Mutating a minibinder against ATP synthase subunit delta

The target is ATP synthase subunit delta from Bacteroides fragilis: MEVGIISMRYAKALMAYAEERGAEERLYHELVTLAHSFRTVKGFCAVLDNPIVSVNEKFNLICTAADGDHKPSEEFIRFIRLVLKERRETYLQFMSLMYLDLYRKKKHIGVGKLITAVPVDKATEERIRQTAAHILHAYMELETVVDPSIEGGFVFDINDYRLDASIATQLKKVKQQFIDKNRRIV

The starting minibinder is: SDPETAGLSGAERRRYYRKKALMQRFRETGDVRNLEEALSLDDWSPEEKRALVALMRRSYINAGIIPAN

Predicted starting complex, target first:
């Protein structure tokens, strides 16, 4: 309760500030990158809780995680400074996720997952994204996941819909049809 | 005494001061071996440690705390 309430209050305040500044989309992309860093750099949260790391070092760490070697937006910087000033950095991951959710709902952004047996290049990913956006009449963000167990083809997860054109699933369908035919002989 | 060590066991306090010393040497020298050793006092896998070291080193370079080498 306490974590969720505090995190949502900060996320809503950030959205209001972003709207006032015309910075909603830029902050969205910075927070997508930051949230990704929280997920992929295990121990990032633990470092933010570590008293050996100074407040200024935490600030620089967060900025680097959000924008690599580029300087983040003024609006992002002011938000992180506020979070650190209030000693709320332990909630920053949840604040980020909640802002992303608020923005996606506000902008009617669909989130899709493209699962492939092997990595696809950026041109192929963009072509798939445009096709999905056309079909659904909405802007689509794709997260690409490589899962060799599908053996080939693709799986496309969009808003509770699942389109599964993987070779593994097609083989399962053929195997089941063969089994059903043999049992039906009697 | 140091308020950051209040309530720590003797072993926890020794670990805290060891990490603090290693981090200070990292700030002073830019030698990532000090950062790596400080992180090795916690239970990270080698892959997790490499990713965290890379992010922290890049952050400290971007901030001008250590030189780019």
């Amino acid at each position: 309760m306490e974590v969720g309430i505090i995190s949502m209050r900060y996320a809503k305040a950030l959205m209001a500030y972003a709207e006032e500044r015309g910075a909603e989309e830029r902050l969205y992309h910075e927070l997508v990158t930051l949230a990704h860093s929280f997920r992929t750099v295990k121990g990032f949260c633990a470092v933010l809780d570590n008293p050996i790391v100074s407040v200024n070092e935490k600030f620089n760490l967060i900025c680097t995680a959000a924008d690599g070697d580029h300087k983040p937006s003024e609006e992002f910087i002011r938000f992180i400074r506020l979070v650190l000033k209030e000693r709320r950095e332990t909630y920053l991951q949840f604040m980020s996720l909640m802002y992303l959710d608020l923005y996606r709902k506000k902008k009617h952004i669909g989130v899709g997952k493209l699962i492939t047996a092997v990595p696809v290049d950026k041109a192929t990913e963009e072509r798939i994204r445009q096709t999905a956006a056309h079909i659904l009449h909405a802007y689509m963000e794709l997260e690409t996941v490589v899962d060799p167990s599908i053996e080939g083809g693709f799986v496309f997860d969009i808003n509770d819909y699942r389109l599964d054109a993987s070779i593994a699933t097609q083989l399962k369908k053929v195997k089941q049809q063969f089994i059903d035919k043999n049992r039906r002989i009697v | 005494s140091d308020p950051e060590t209040a309530g720590l066991s003797g072993a926890e306090r020794r670990r805290y001061y060891r990490k603090k010393a290693l981090m200070q040497r990292f700030r002073e020298t830019g030698d990532v071996r000090n950062l790596e050793e400080a992180l090795s006092l916690d239970d990270w896998s080698p892959e997790e440690k490499r990713a965290l070291v890379a992010l922290m080193r890049r952050s400290y370079i971007n901030a001008g705390i250590i030189p780019a080498n």

All structures and binding effects described here are computed predictions, not measurements.

Per the model, the first candidate, R58Q in the binder's helix 3, probably impairs recognition of the target. Glutamine rests against target T64 just as arginine does, but the neighboring binder residue S59 loses its hydrogen bonds to the backbone of target N60 and L61. The cost may therefore arise next door to the mutation. The starting design remains the current lead.

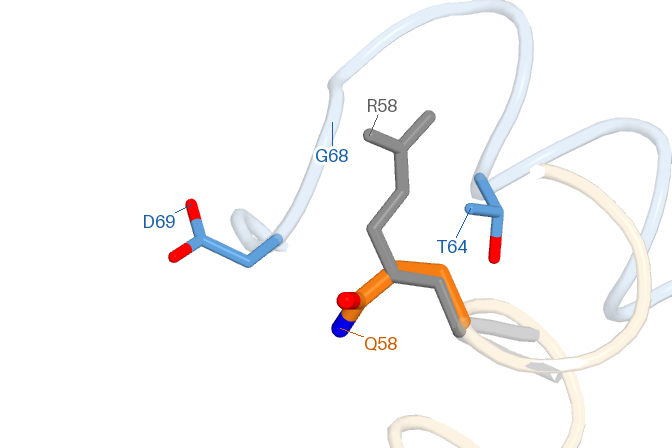
R58Q is shown with the old side chain in gray, the new one in orange, and target T64, G68 and D69 in blue. Dashes in these pictures mark polar contacts in a single prediction; the text counts only contacts that most of the models share.

For R27Y/L52G, the predicted effect on binding is strongly unfavorable. In the current lead, R27 on helix 1 forms a salt bridge with target E57 and a hydrogen bond to the backbone of target I52, while L52 on helix 3 covers target V41, G43 and V47. The candidate has no reliable bound structure. Tyrosine removes a positive charge, and glycine removes a nonpolar side chain and tends to loosen helices, so either mutation could be responsible. Neither is kept.

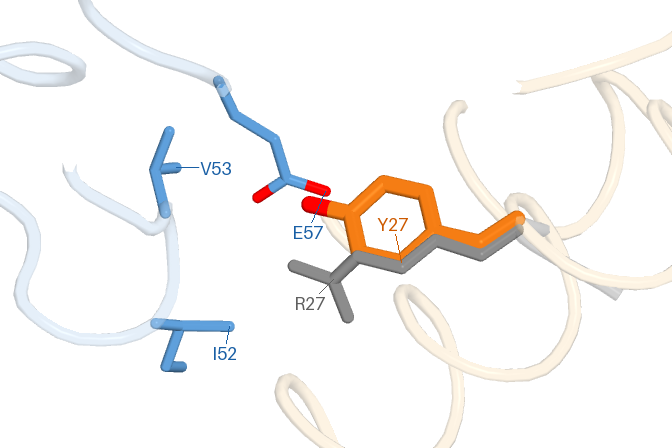
R27Y is overlaid on the earlier design's pose, with target I52, V53 and E57.

For this binder, L55F is expected to hinder binding. The leucine, on helix 3, sits in a largely nonpolar patch made of target V41, F44, L61, T64 and A65, and phenylalanine touches the same residues. Elsewhere, binder L52 loses target V41, while binder Y16 reaches target P51 and binder S59 gains a hydrogen bond to target T64. The larger ring may shift the surrounding fit, although these mixed changes offer no clear explanation. Leucine stays.

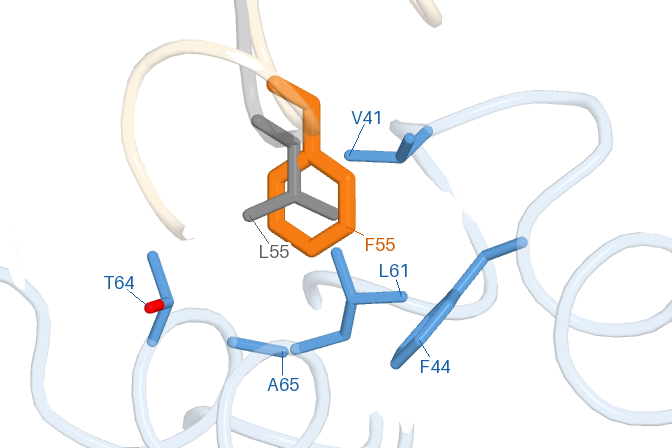
L55F is shown with target V41, F44, L61, T64 and A65.

Should W44Y be made, recognition of the target is predicted to improve greatly. This binder residue lies in the loop before helix 3, where tryptophan touches target G43 and A46 and tyrosine touches only G43. Farther away, binder I65 comes against target E57, and binder K19 leaves target I52. The smaller ring may let the binder settle differently, but the contacts do not account for so large a gain. The W44Y candidate becomes the current lead.

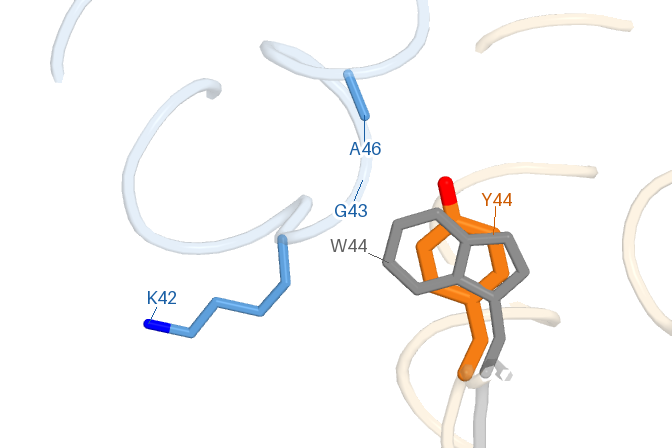
W44Y is shown with target K42, G43 and A46.

Consider Y44L. Relative to the current lead, the computed affinity is sharply lowered. The binder's tyrosine lies against target G43, whereas with leucine the binder cannot be placed with confidence. Glycine leaves its backbone exposed, and a flat aromatic ring plausibly covers such a surface better than a branched side chain does. Tyrosine is retained.

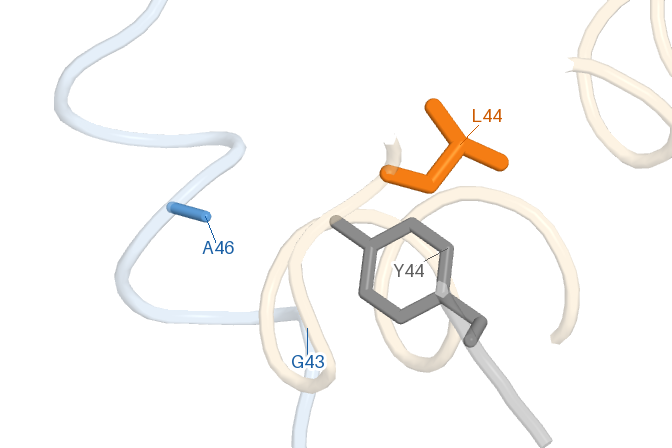
Y44L is overlaid on the earlier design's pose, with target G43 and A46.

According to the model, L52Y probably impairs recognition severely. Binder L52 fits against target V41, G43 and V47, and no dependable arrangement emerges with tyrosine in its place. A long ring ending in a hydroxyl may be too bulky or too polar for a spot flanked by valines. The current lead is unchanged.

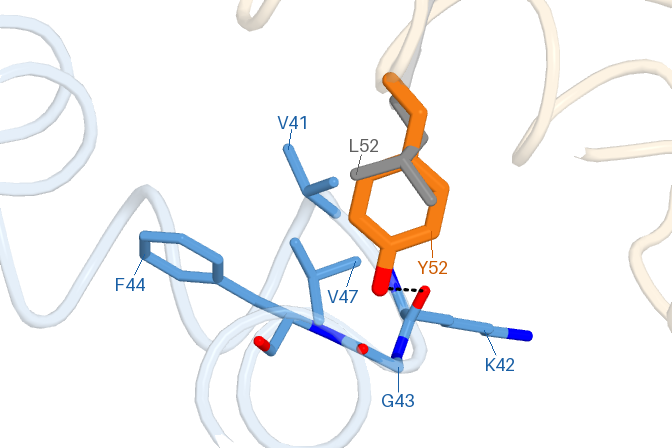
L52Y is shown with target V41, K42, G43, F44 and V47.

The modelled effect of R27Y/A63N on binding is highly unfavorable. Binder R27 lies along target E57, pairs with its charge and bonds to the backbone of target I52, while binder A63, late in helix 3, touches target N60. The candidate's placement is too uncertain to give new contacts. Loss of the salt bridge is a plausible cause, but so is a larger, polar asparagine where alanine used to fit. Both mutations are dropped.

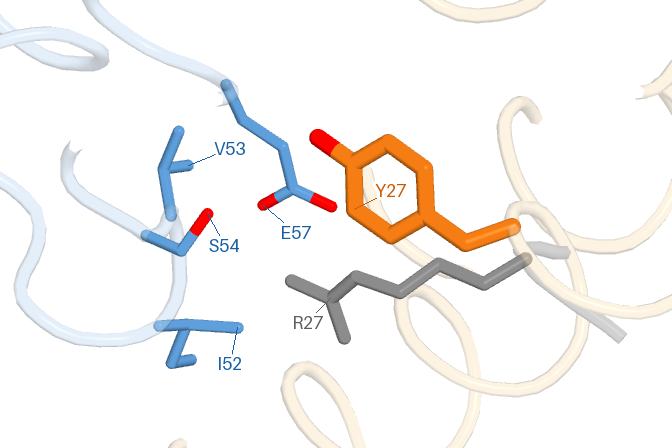
R27Y is overlaid on the earlier design's pose, with target I52, V53, S54 and E57.

In this binder, Y16A/L55A is predicted to hinder binding greatly. Y16 on helix 1 leans on target I52, and L55 in the current lead meets target V41, F44, T64 and A65. With both cut back to a methyl group, the model finds no convincing complex. Lost nonpolar packing is the likely reason, though the share of each position is unknown. The current lead stands.

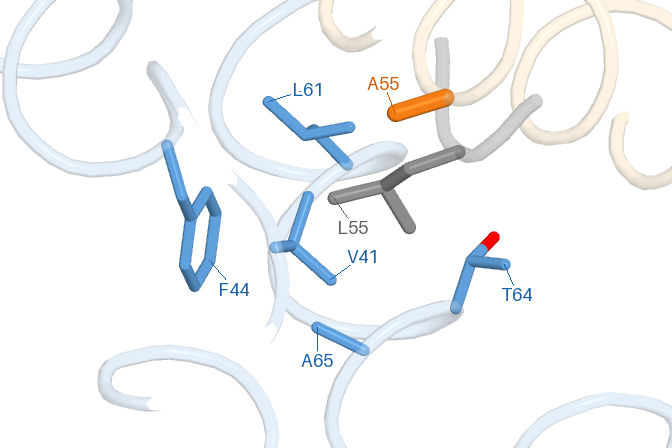
L55A is shown with target V41, F44, L61, T64 and A65.

Should S59R be introduced, recognition is expected to deteriorate markedly. The serine, on helix 3, tucks against target L61 and T64 and hydrogen-bonds to the backbone of target N60 and L61. Arginine instead forms a salt bridge with target E57 and touches target N60 and T64, with the binder in a different pose. It is probably too long for the close approach that serine allows, so a new salt bridge need not mean a better interface. Serine is kept.

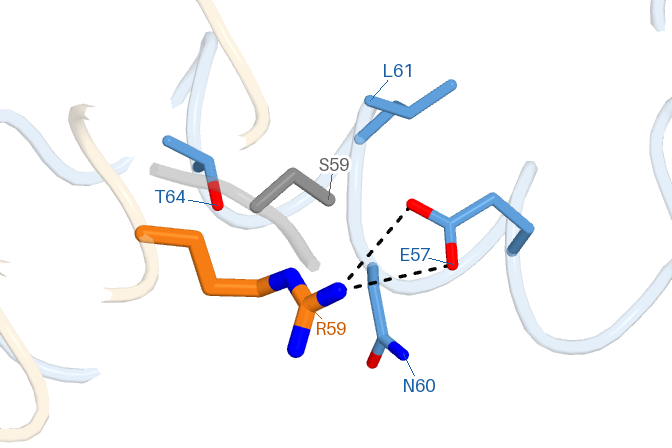
S59R is shown with target E57, N60, L61 and T64.

Consider Y16F/E48D. Compared with the current lead, the predicted affinity is raised. On helix 1, phenylalanine keeps the contact with target I52 and adds target P51, both nonpolar partners suited to a ring without a hydroxyl. On helix 3, aspartate touches target K42 as glutamate does, carrying the same charge on a shorter side chain. Binder R58 also gains contact with target G68, while binder M56 loses target L61. Neither mutation can be credited alone, and both join W44Y in the current lead.

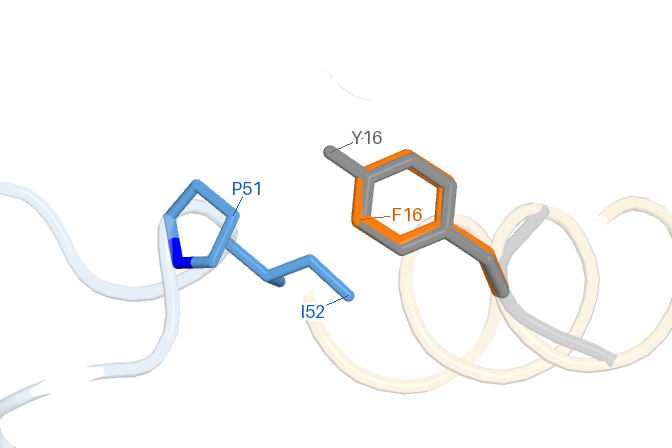
Y16F is shown with target P51 and I52.

Per the model, E4I probably leaves recognition about as it is. Glutamate and isoleucine both touch target P51 from the loop near the binder's N terminus, which suggests that this contact depends little on charge. The mutation is not carried forward.

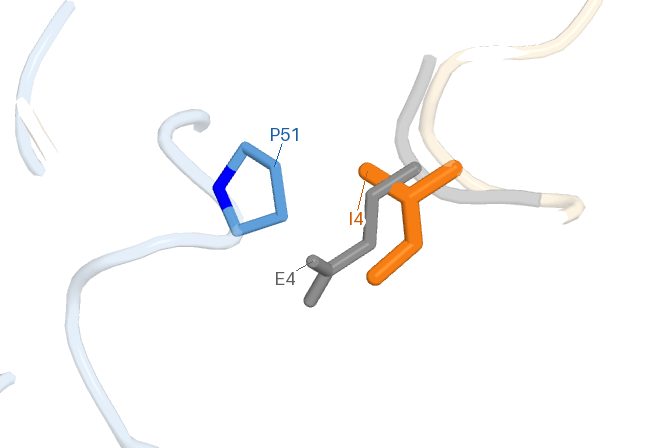
E4I is shown with target P51.

For L55I, the computed effect on binding is essentially null. The binder's leucine reaches target V41, F44, L61, T64 and A65, whereas isoleucine, which branches closer to the backbone, keeps only F44 and A65. A nonpolar side chain of this size seems to be enough even with the narrower footprint. The current lead keeps leucine.

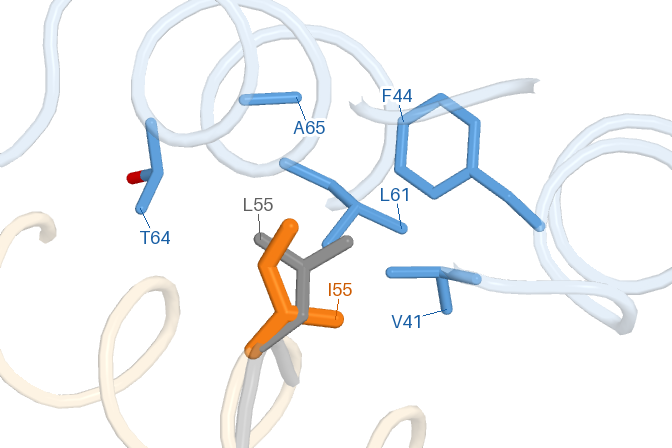
L55I is shown with target V41, F44, L61, T64 and A65.

For this binder, R27Y/A51Y is expected to hinder binding severely. The mutations replace the arginine that engages target I52 and E57, and the small helix 3 alanine that touches target V41. No trustworthy pose results. Every candidate containing R27Y has fared much worse, which casts suspicion on losing the arginine, but each also carries another mutation. Here, crowding against target V41 could contribute. The candidate is set aside.

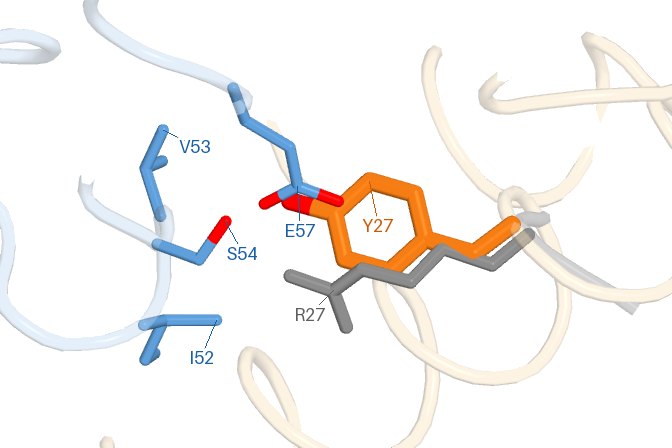
R27Y is overlaid on the earlier design's pose, beside target I52, V53, S54 and E57.

Should A51V/Y60L be made, modelled recognition deteriorates greatly. Both positions are on helix 3, where A51 touches target V41 and Y60 both rests on target E57 and hydrogen-bonds to it. The candidate cannot be reliably positioned on the target. Leucine's side chain cannot supply that hydrogen bond, and valine is bulkier and less suited to a helix than alanine, so either could be at fault. Neither is adopted.

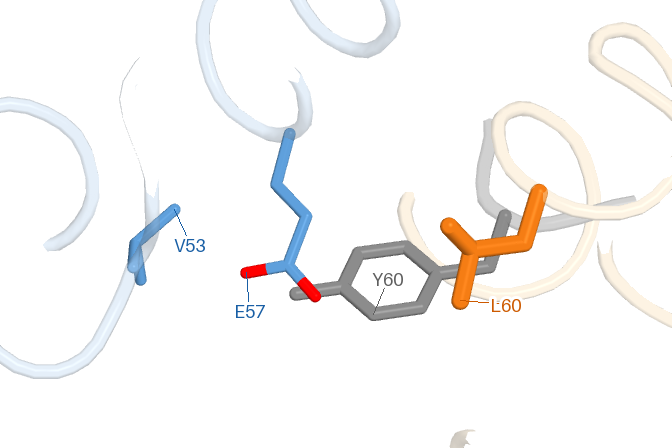
Y60L is shown with target V53 and E57.

Consider R58Y. Relative to the current lead, the expected affinity is lowered. Binder R58 now touches target T64 and G68 and forms a salt bridge with target D69. Tyrosine keeps the T64 contact but loses G68 and offers D69 only a hydrogen bond. Binder N62 also loses its hydrogen bonds to target T64 and the G68 backbone, and binder L55 loses target L61. New contacts from binder M56 to target L61 and from binder S59 to target T64 apparently do not compensate. Arginine remains.

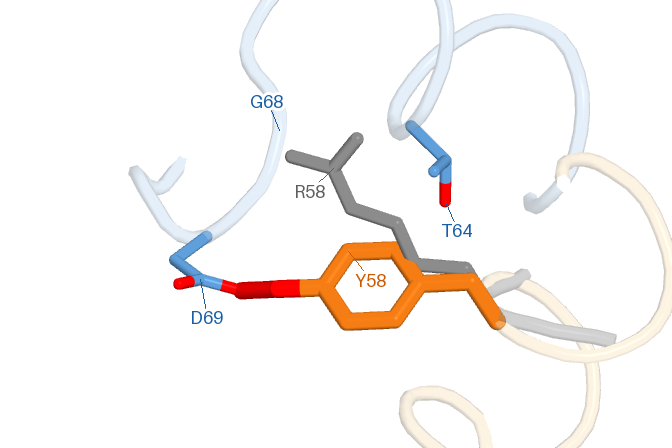
R58Y is shown with target T64, G68 and D69.

By the model's account, E4I/Y44W probably leaves recognition roughly intact. Binder I4 touches target P51 as glutamate does. The restored tryptophan adds target K42 and A46 to the G43 contact, while binder F16 loses target P51. Since E4I alone is about neutral, tryptophan seems to cost little here, despite the large predicted gain from W44Y earlier. The advantage of tyrosine may depend on the rest of the binder, and the contacts do not settle why. The current lead is retained.

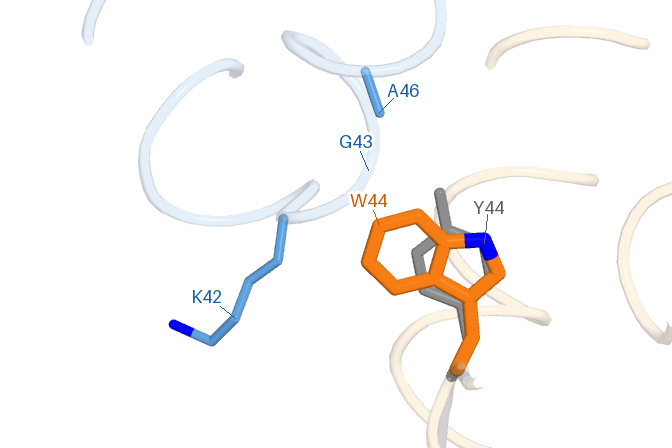
Y44W is shown with target K42, G43 and A46.

The best design overall carries Y16F/W44Y/E48D, has a confidently modelled interface, and is predicted to bind far better than the starting design.

Its sequence is: SDPETAGLSGAERRRFYRKKALMQRFRETGDVRNLEEALSLDDYSPEDKRALVALMRRSYINAGIIPAN

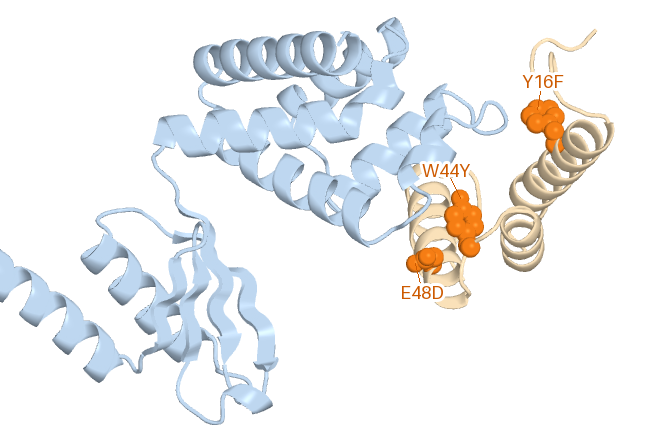
The whole final complex is shown with the target in pale blue, the binder in pale orange, and the side chains changed by Y16F/W44Y/E48D as orange spheres.

Against this target, the predictions favor a binder whose helix 3 lays medium-sized aliphatic side chains over target V41, F44, V47, L61 and A65. That means leucine at binder position 52 and leucine or isoleucine at 55, avoiding tyrosine at the former and phenylalanine at the latter. Binder position 59 does far better with a small serine that can bond to the target backbone than with a long arginine.

Around this core, the predictions favor keeping the polar partners: binder R27 and Y60 at target E57, and binder R58 and N62 at target T64, G68 and D69. Arginine at 58 outperforms both glutamine and tyrosine. The support for binder R27 and Y60, and for keeping alanine at 51 and 63, is less direct because it comes from paired mutations, and N62 is supported only by its contacts.

Finally, the predictions favor an aromatic ring at binder position 44 against target G43, with tyrosine matching or beating tryptophan and leucine best avoided. They also favor binder F16 on target P51 and I52 together with binder D48 beside target K42, while binder position 4 accepts either glutamate or isoleucine.